# Side-chain swaps in a minibinder against YvyE

Our target was the IMPACT family member YvyE from Bacillus subtilis: MLHSYFTVKEAGEHEIVIEKSRFICHLSRVSTEQEAQEFIQKIKKQHWNATHNCSAYVIGENDHIQKANDDGEPSGTAGVPMLEVLKKRRLKDTCAVVTRYFGGIKLGAGGLIRAYGKSVSEGLNHIGVVERKLMRIMHTSADYTWLGKIENELRESQFLLKEIHYSENVEFETYVEEKETNAFSEWMTELTNGKSDIKEGELTYLEKAVNHIKETE

We started from this 64-residue minibinder: MTPYEKQRRVKRHMEALVALSGSDDPDNQAEIEEALRLYFKMLEEFIEAQGGDDPNEKYFLREQ

The site had two parts. The binder's two helices lay against a patch running from target G76, V80 and P81 to A109 and I113, bordered by the charged E84, K87 and R114. Next to it, a short binder strand paired with the target strand at Q66 to N69.

Structures and outcomes alike came from computation, not from experiment. Each design was built on, and compared with, the best one so far, which we will call the parent.

## 1. K11→R

We began in the first helix, where K11 formed a salt bridge with target E84. The predicted consequence of K11→R for complex formation was a slight gain, and this became the parent. In this model the arginine lost the bridge and sat near the like charge of target K87, so its own contacts did not explain the gain.

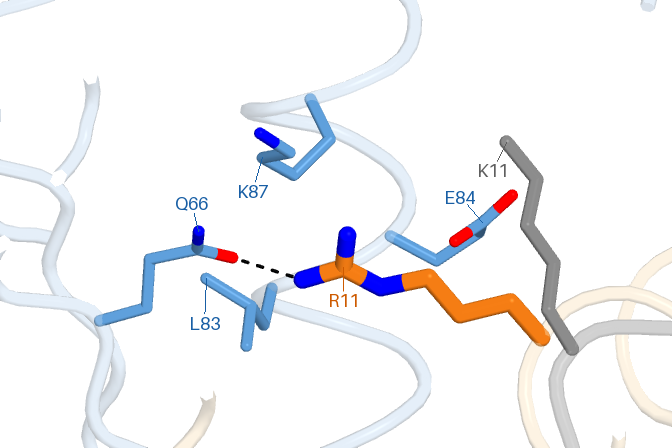
K11→R near target Q66, E84 and K87, with the old side chain in gray, the new one in orange and target residues in blue. Only one of the repeated predictions is pictured each time, with dashes for its possible hydrogen bonds; the description keeps to bonds found in a majority of the models.

## 2. V18→N

V18, in the same helix, had no lasting contact with the target. In simulations, the V18→N variant bound far less favorably than the parent and was dropped. The binder could not be placed reliably. Asparagine is polar and a poor helix former, so it may have unsettled the binder's own fold.

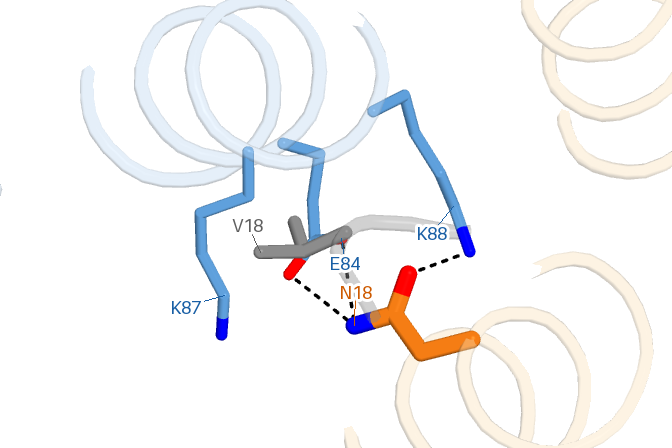
V18→N, with the old binder laid onto the new pose, and target E84, K87 and K88.

## 3. E57→Y and K58→W

On the binder's strand, E57 formed a salt bridge with target K67, and K58 formed another with target D70. For this binder, E57→Y with K58→W was predicted to hinder binding severely, so the parent stayed. No trustworthy pose emerged. Two bulky rings in place of two charges may have disrupted strand pairing, but we could not apportion the blame.

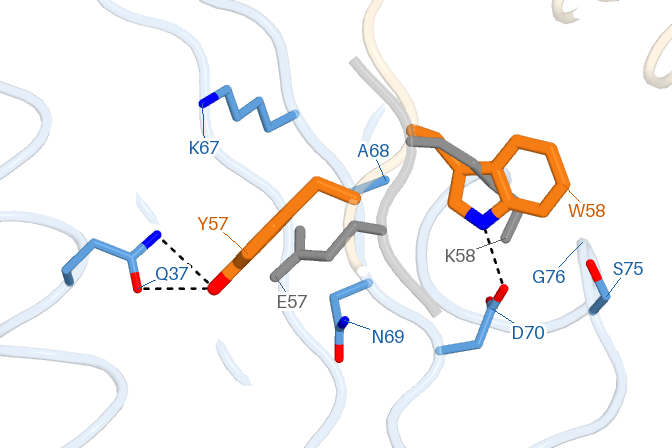
E57→Y and K58→W with target K67, A68, N69, D70 and S75.

## 4. I47→Y

I47, in the second helix, only grazed target S75. Introduced into the binder, I47→Y left the predicted affinity about the same and was not kept. The tyrosine found no steady partner, suggesting that this position lay too far out for a larger ring to help.

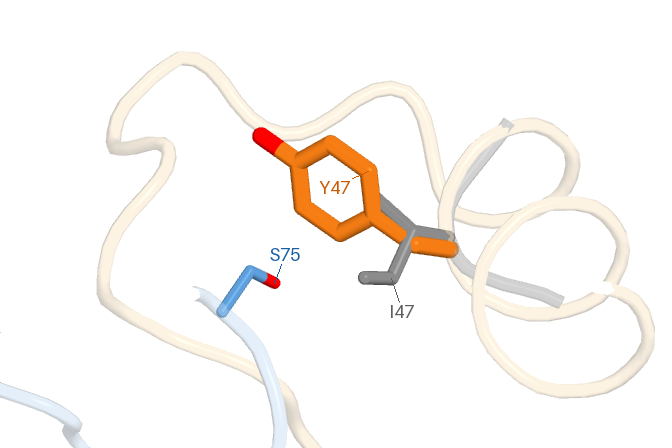
I47→Y beside target S75.

## 5. K58→H

Besides bridging to target D70, K58 hydrogen-bonded to target S75 and, through its backbone, to target A68. By the prediction, K58→H probably left the binder holding the target less tightly, and lysine stayed. Histidine kept these partners but traded the salt bridge for a hydrogen bond. Binder S21, L36 and F40 each lost some packing, so the cost may have come from a shift across the interface.

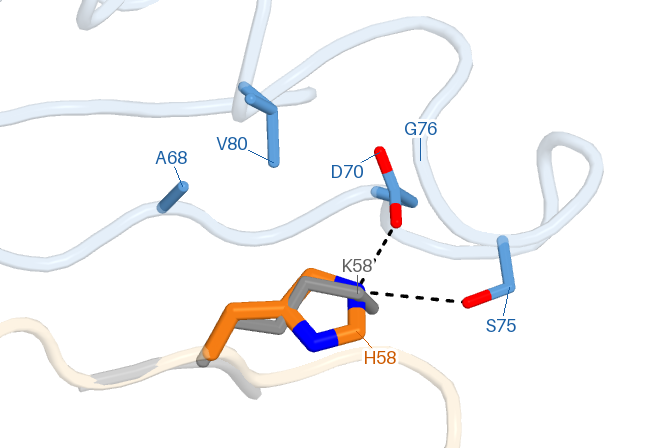
K58→H among target A68, D70, S75 and V80.

## 6. S21→L and E63→D

S21, in the first helix, rested against target R114, while E63, in the binder's tail, formed a salt bridge with target K87. The computed consequence of S21→L with E63→D was a large gain, and both were carried forward.

Leucine packed against target G110 and I113, with its backbone hydrogen-bonded to R114. Binder D63 kept the bridge, though it lay near the target's own D63. Covering nonpolar surface with leucine was a plausible reason for the gain, but neither swap was tested alone.

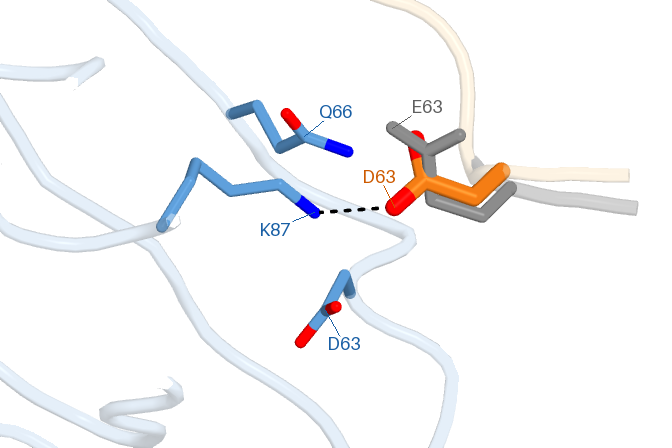
The binder's E63→D swap near target D63, Q66 and K87.

## 7. H13→R and R62→P

H13, in the first helix, had no regular target partner, and R62, in the tail, leaned on target N62 and H64. In simulations, the variant with H13→R and R62→P bound about as favorably as the parent, which was retained. R13 also stayed clear of the target, and proline still reached target H64, so a long, charged side chain seemed unnecessary at binder position 62.

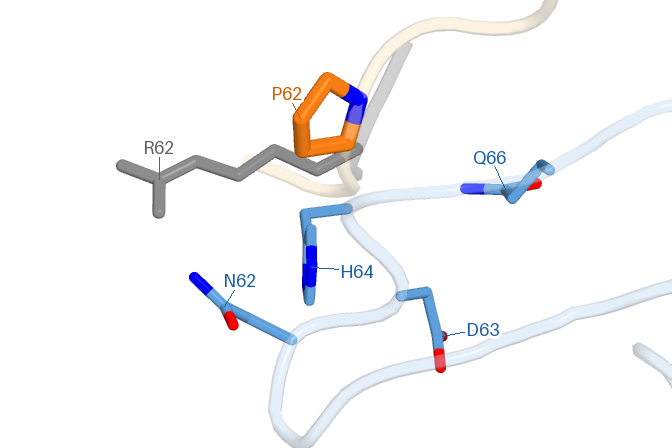
R62→P alongside target N62, D63, H64 and Q66.

## 8. K58→H and D63→E

In the parent, K58 paired with target D70, and binder D63 with target K87. For this binder, K58→H with D63→E was predicted to be roughly binding-neutral, and neither was adopted. Histidine again hydrogen-bonded to target D70 and S75, while glutamate merely brushed target K87. Undoing the tail swap without an overall loss hinted that L21 mattered more in design 6, although the histidine clouded that comparison.

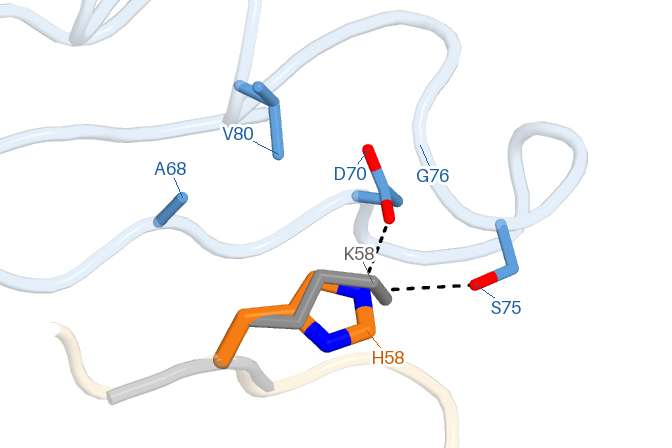
K58→H with target A68, D70, S75 and G76.

## 9. M14→F

M14, in the first helix, lay against target P81, E84 and I113. Introduced into the binder, M14→F improved the predicted affinity and gave us a new parent. Phenylalanine kept those contacts and added target V80, which binder L43 now touched as well. A broad, rigid ring probably filled this largely nonpolar patch better than flexible methionine did.

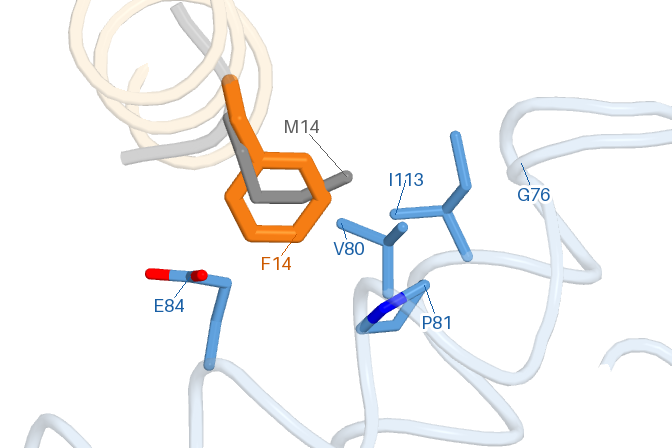
M14→F against target V80, P81, E84 and I113.

## 10. F40→Y

F40, in the second helix, covered target G76, T77 and A109. F40→Y was expected to leave the binder less tightly bound, and it was set aside. Tyrosine held on to target T77 alone, while binder Y39 lost target I113 and binder L43 lost target V80. Perhaps the added hydroxyl, fixed on a rigid ring, fitted poorly and nudged the helix.

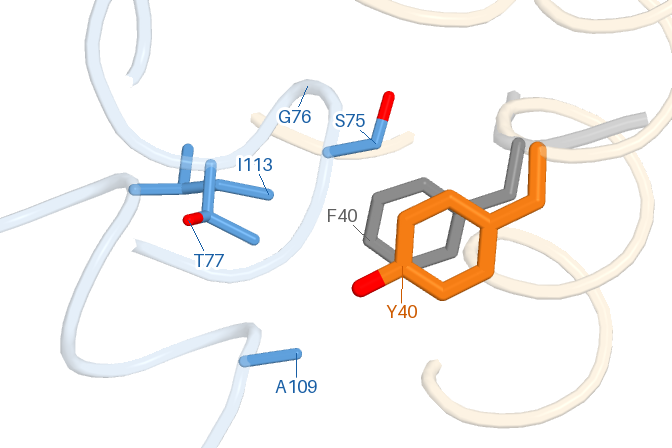
F40→Y near target G76, T77, A109 and I113.

## 11. P26→E

P26 sat in the loop between the binder's helices, away from the target. The modelled consequence of P26→E was essentially no difference, so proline remained. Glutamate made no steady contact either, and its charge was presumably too distant to matter.

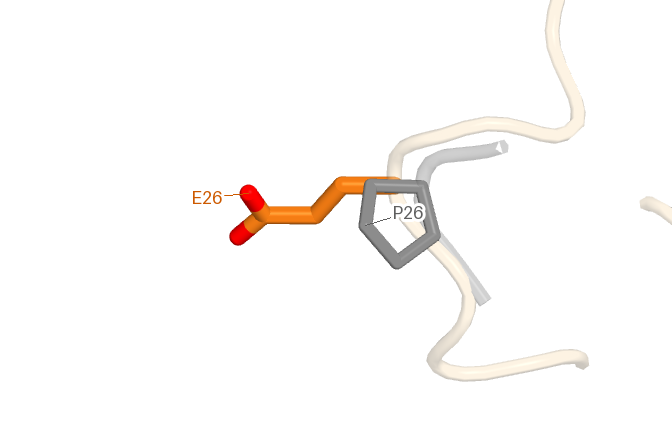
P26→E, with no target residue near enough to be drawn.

## 12. R11→Q and F14→V

In this parent, R11 formed a salt bridge with target E84 and a hydrogen bond to target Q66, while F14 covered target V80, P81, E84 and I113. In simulations, the variant with R11→Q and F14→V bound far less favorably and was discarded.

Glutamine only skimmed the arginine's partners, and valine no longer reached target P81 or I113. Losing a charge pair and shrinking a central hydrophobic side chain could both have contributed.

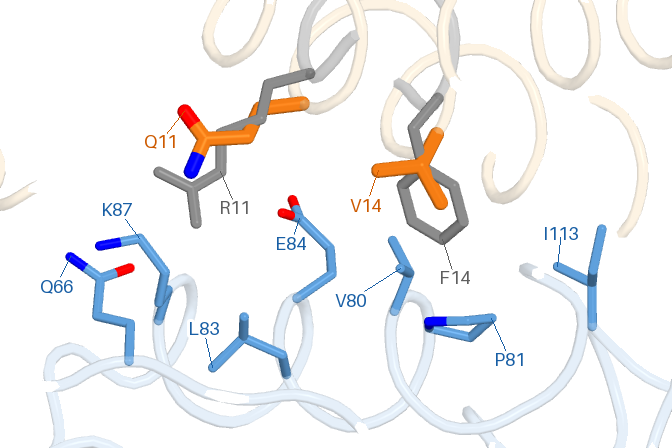
R11→Q and F14→V with target Q66, V80, P81, E84 and I113.

## 13. F40→Q

We returned to F40 and its contacts with target G76, T77 and A109. For this binder, F40→Q was computed to be about binding-neutral, and phenylalanine stayed. Glutamine gave up that packing but hydrogen-bonded to the backbone of target S75, and binder E44 also bonded to that serine. Polar contacts apparently made up for the ring, so this position did not need to be aromatic.

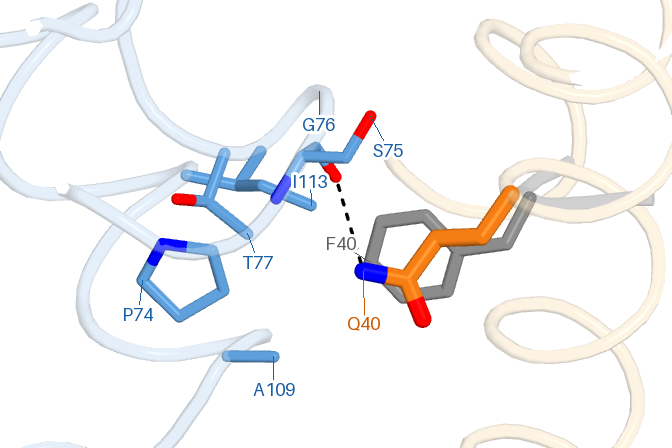
F40→Q beside target S75, G76, T77 and A109.

## 14. K58→V and R62→P

K58 still engaged target A68, D70 and S75, and R62 touched target N62. Introduced together, K58→V and R62→P slightly improved the predicted affinity, and both entered the parent.

Valine gave up the lysine's polar side-chain contacts but kept the backbone bond to target A68 and packed against that residue. Proline rested on target D63 and H64. Valine suits strands and proline stiffens loops, so either might have steadied this segment. Design 7 had shown no gain with the proline, but there too it came with a second swap.

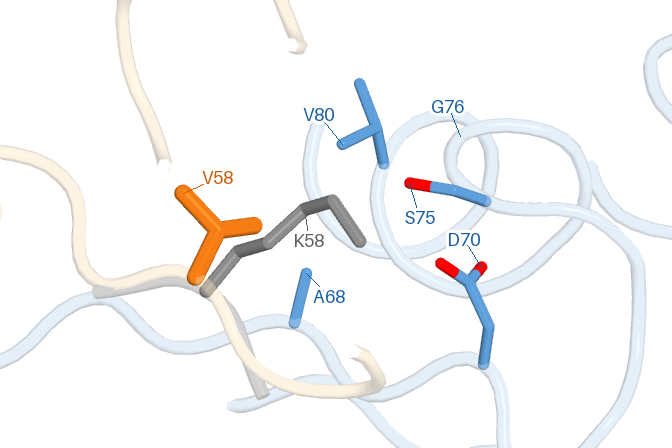
K58→V among target A68, D70, S75 and V80.

## 15. L61→A

L61, just past the binder's strand, hydrogen-bonded to target Q66 through its backbone. By the prediction, L61→A probably left the binder holding on about as tightly, and the parent was unchanged. Alanine made the same bond, which suggested that the main chain did the work here.

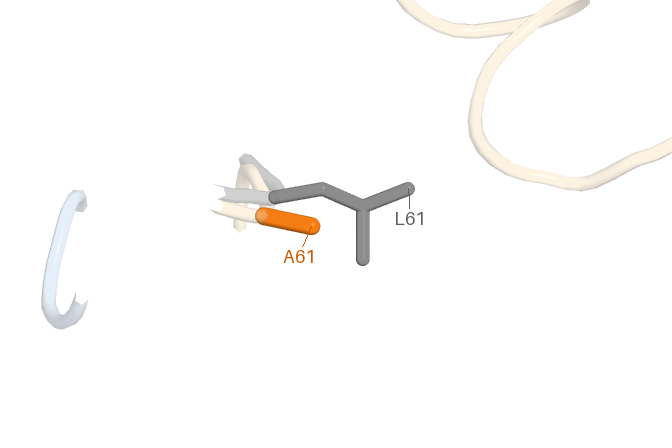
L61→A, with no target residue close enough to appear.

## 16. R11→K and Y39→T

R11 engaged target Q66 and E84. Y39, in the second helix, hydrogen-bonded to the backbone of target G76 and packed against G76, V80 and I113. The predicted consequence of R11→K with Y39→T was a large loss, and neither was kept.

Lysine was left near the like charge of target K87, and the short threonine had no stable contact. Since lysine and arginine had differed only slightly in design 1, losing the tyrosine was the likelier cause, though it was not isolated.

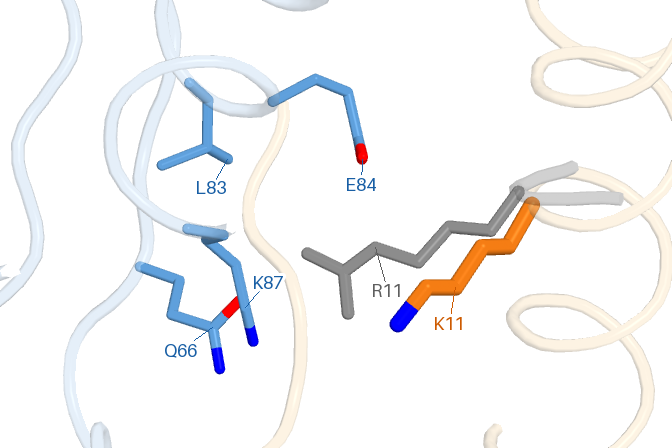
R11→K near target Q66, L83, E84 and K87.

## What the target wanted

The best overall was design 14, which carried K11→R, M14→F, S21→L, K58→V, R62→P and E63→D. It had a confidently modelled interface and was predicted to bind far better than the start.

Its sequence was: MTPYEKQRRVRRHFEALVALLGSDDPDNQAEIEEALRLYFKMLEEFIEAQGGDDPNEVYFLPDQ

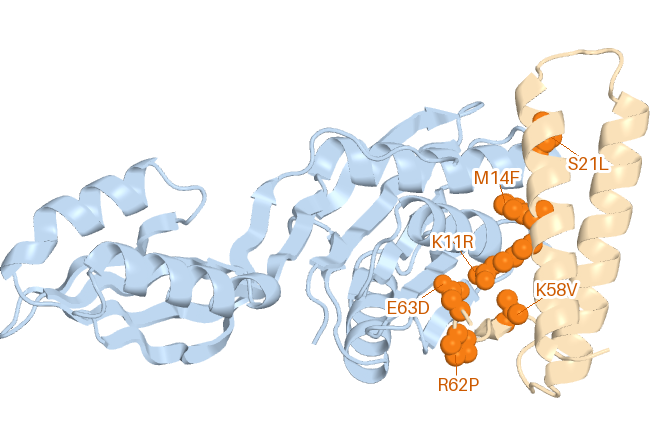
The whole final complex, with the target in pale blue, the binder in pale orange and side chains that differ from the start as orange spheres.

On the helices, the predictions favored substantial hydrophobic side chains: phenylalanine at binder position 14 over target V80 and P81 and, on the evidence of paired swaps, leucine at 21 against target G110 and I113 and tyrosine at 39 reaching the backbone of target G76. At the rim they slightly preferred arginine at 11, near target E84, while an acidic residue at 63 faced target K87.

Along the strand, the favored design kept backbone pairing from binder N56, V58 and F60 to target D70, A68 and Q66. Binder E57 bridged to target K67, and F60 covered target V80 and L83. Position 58 needed no charge, at least with valine there and proline at 62.

The predictions argued against asparagine at binder position 18, tyrosine at 40, histidine alone at 58, bulky rings at both 57 and 58, and the paired swaps that shrank 14 or 39. The swaps tried at 13, 26, 47 and 61 offered little either way.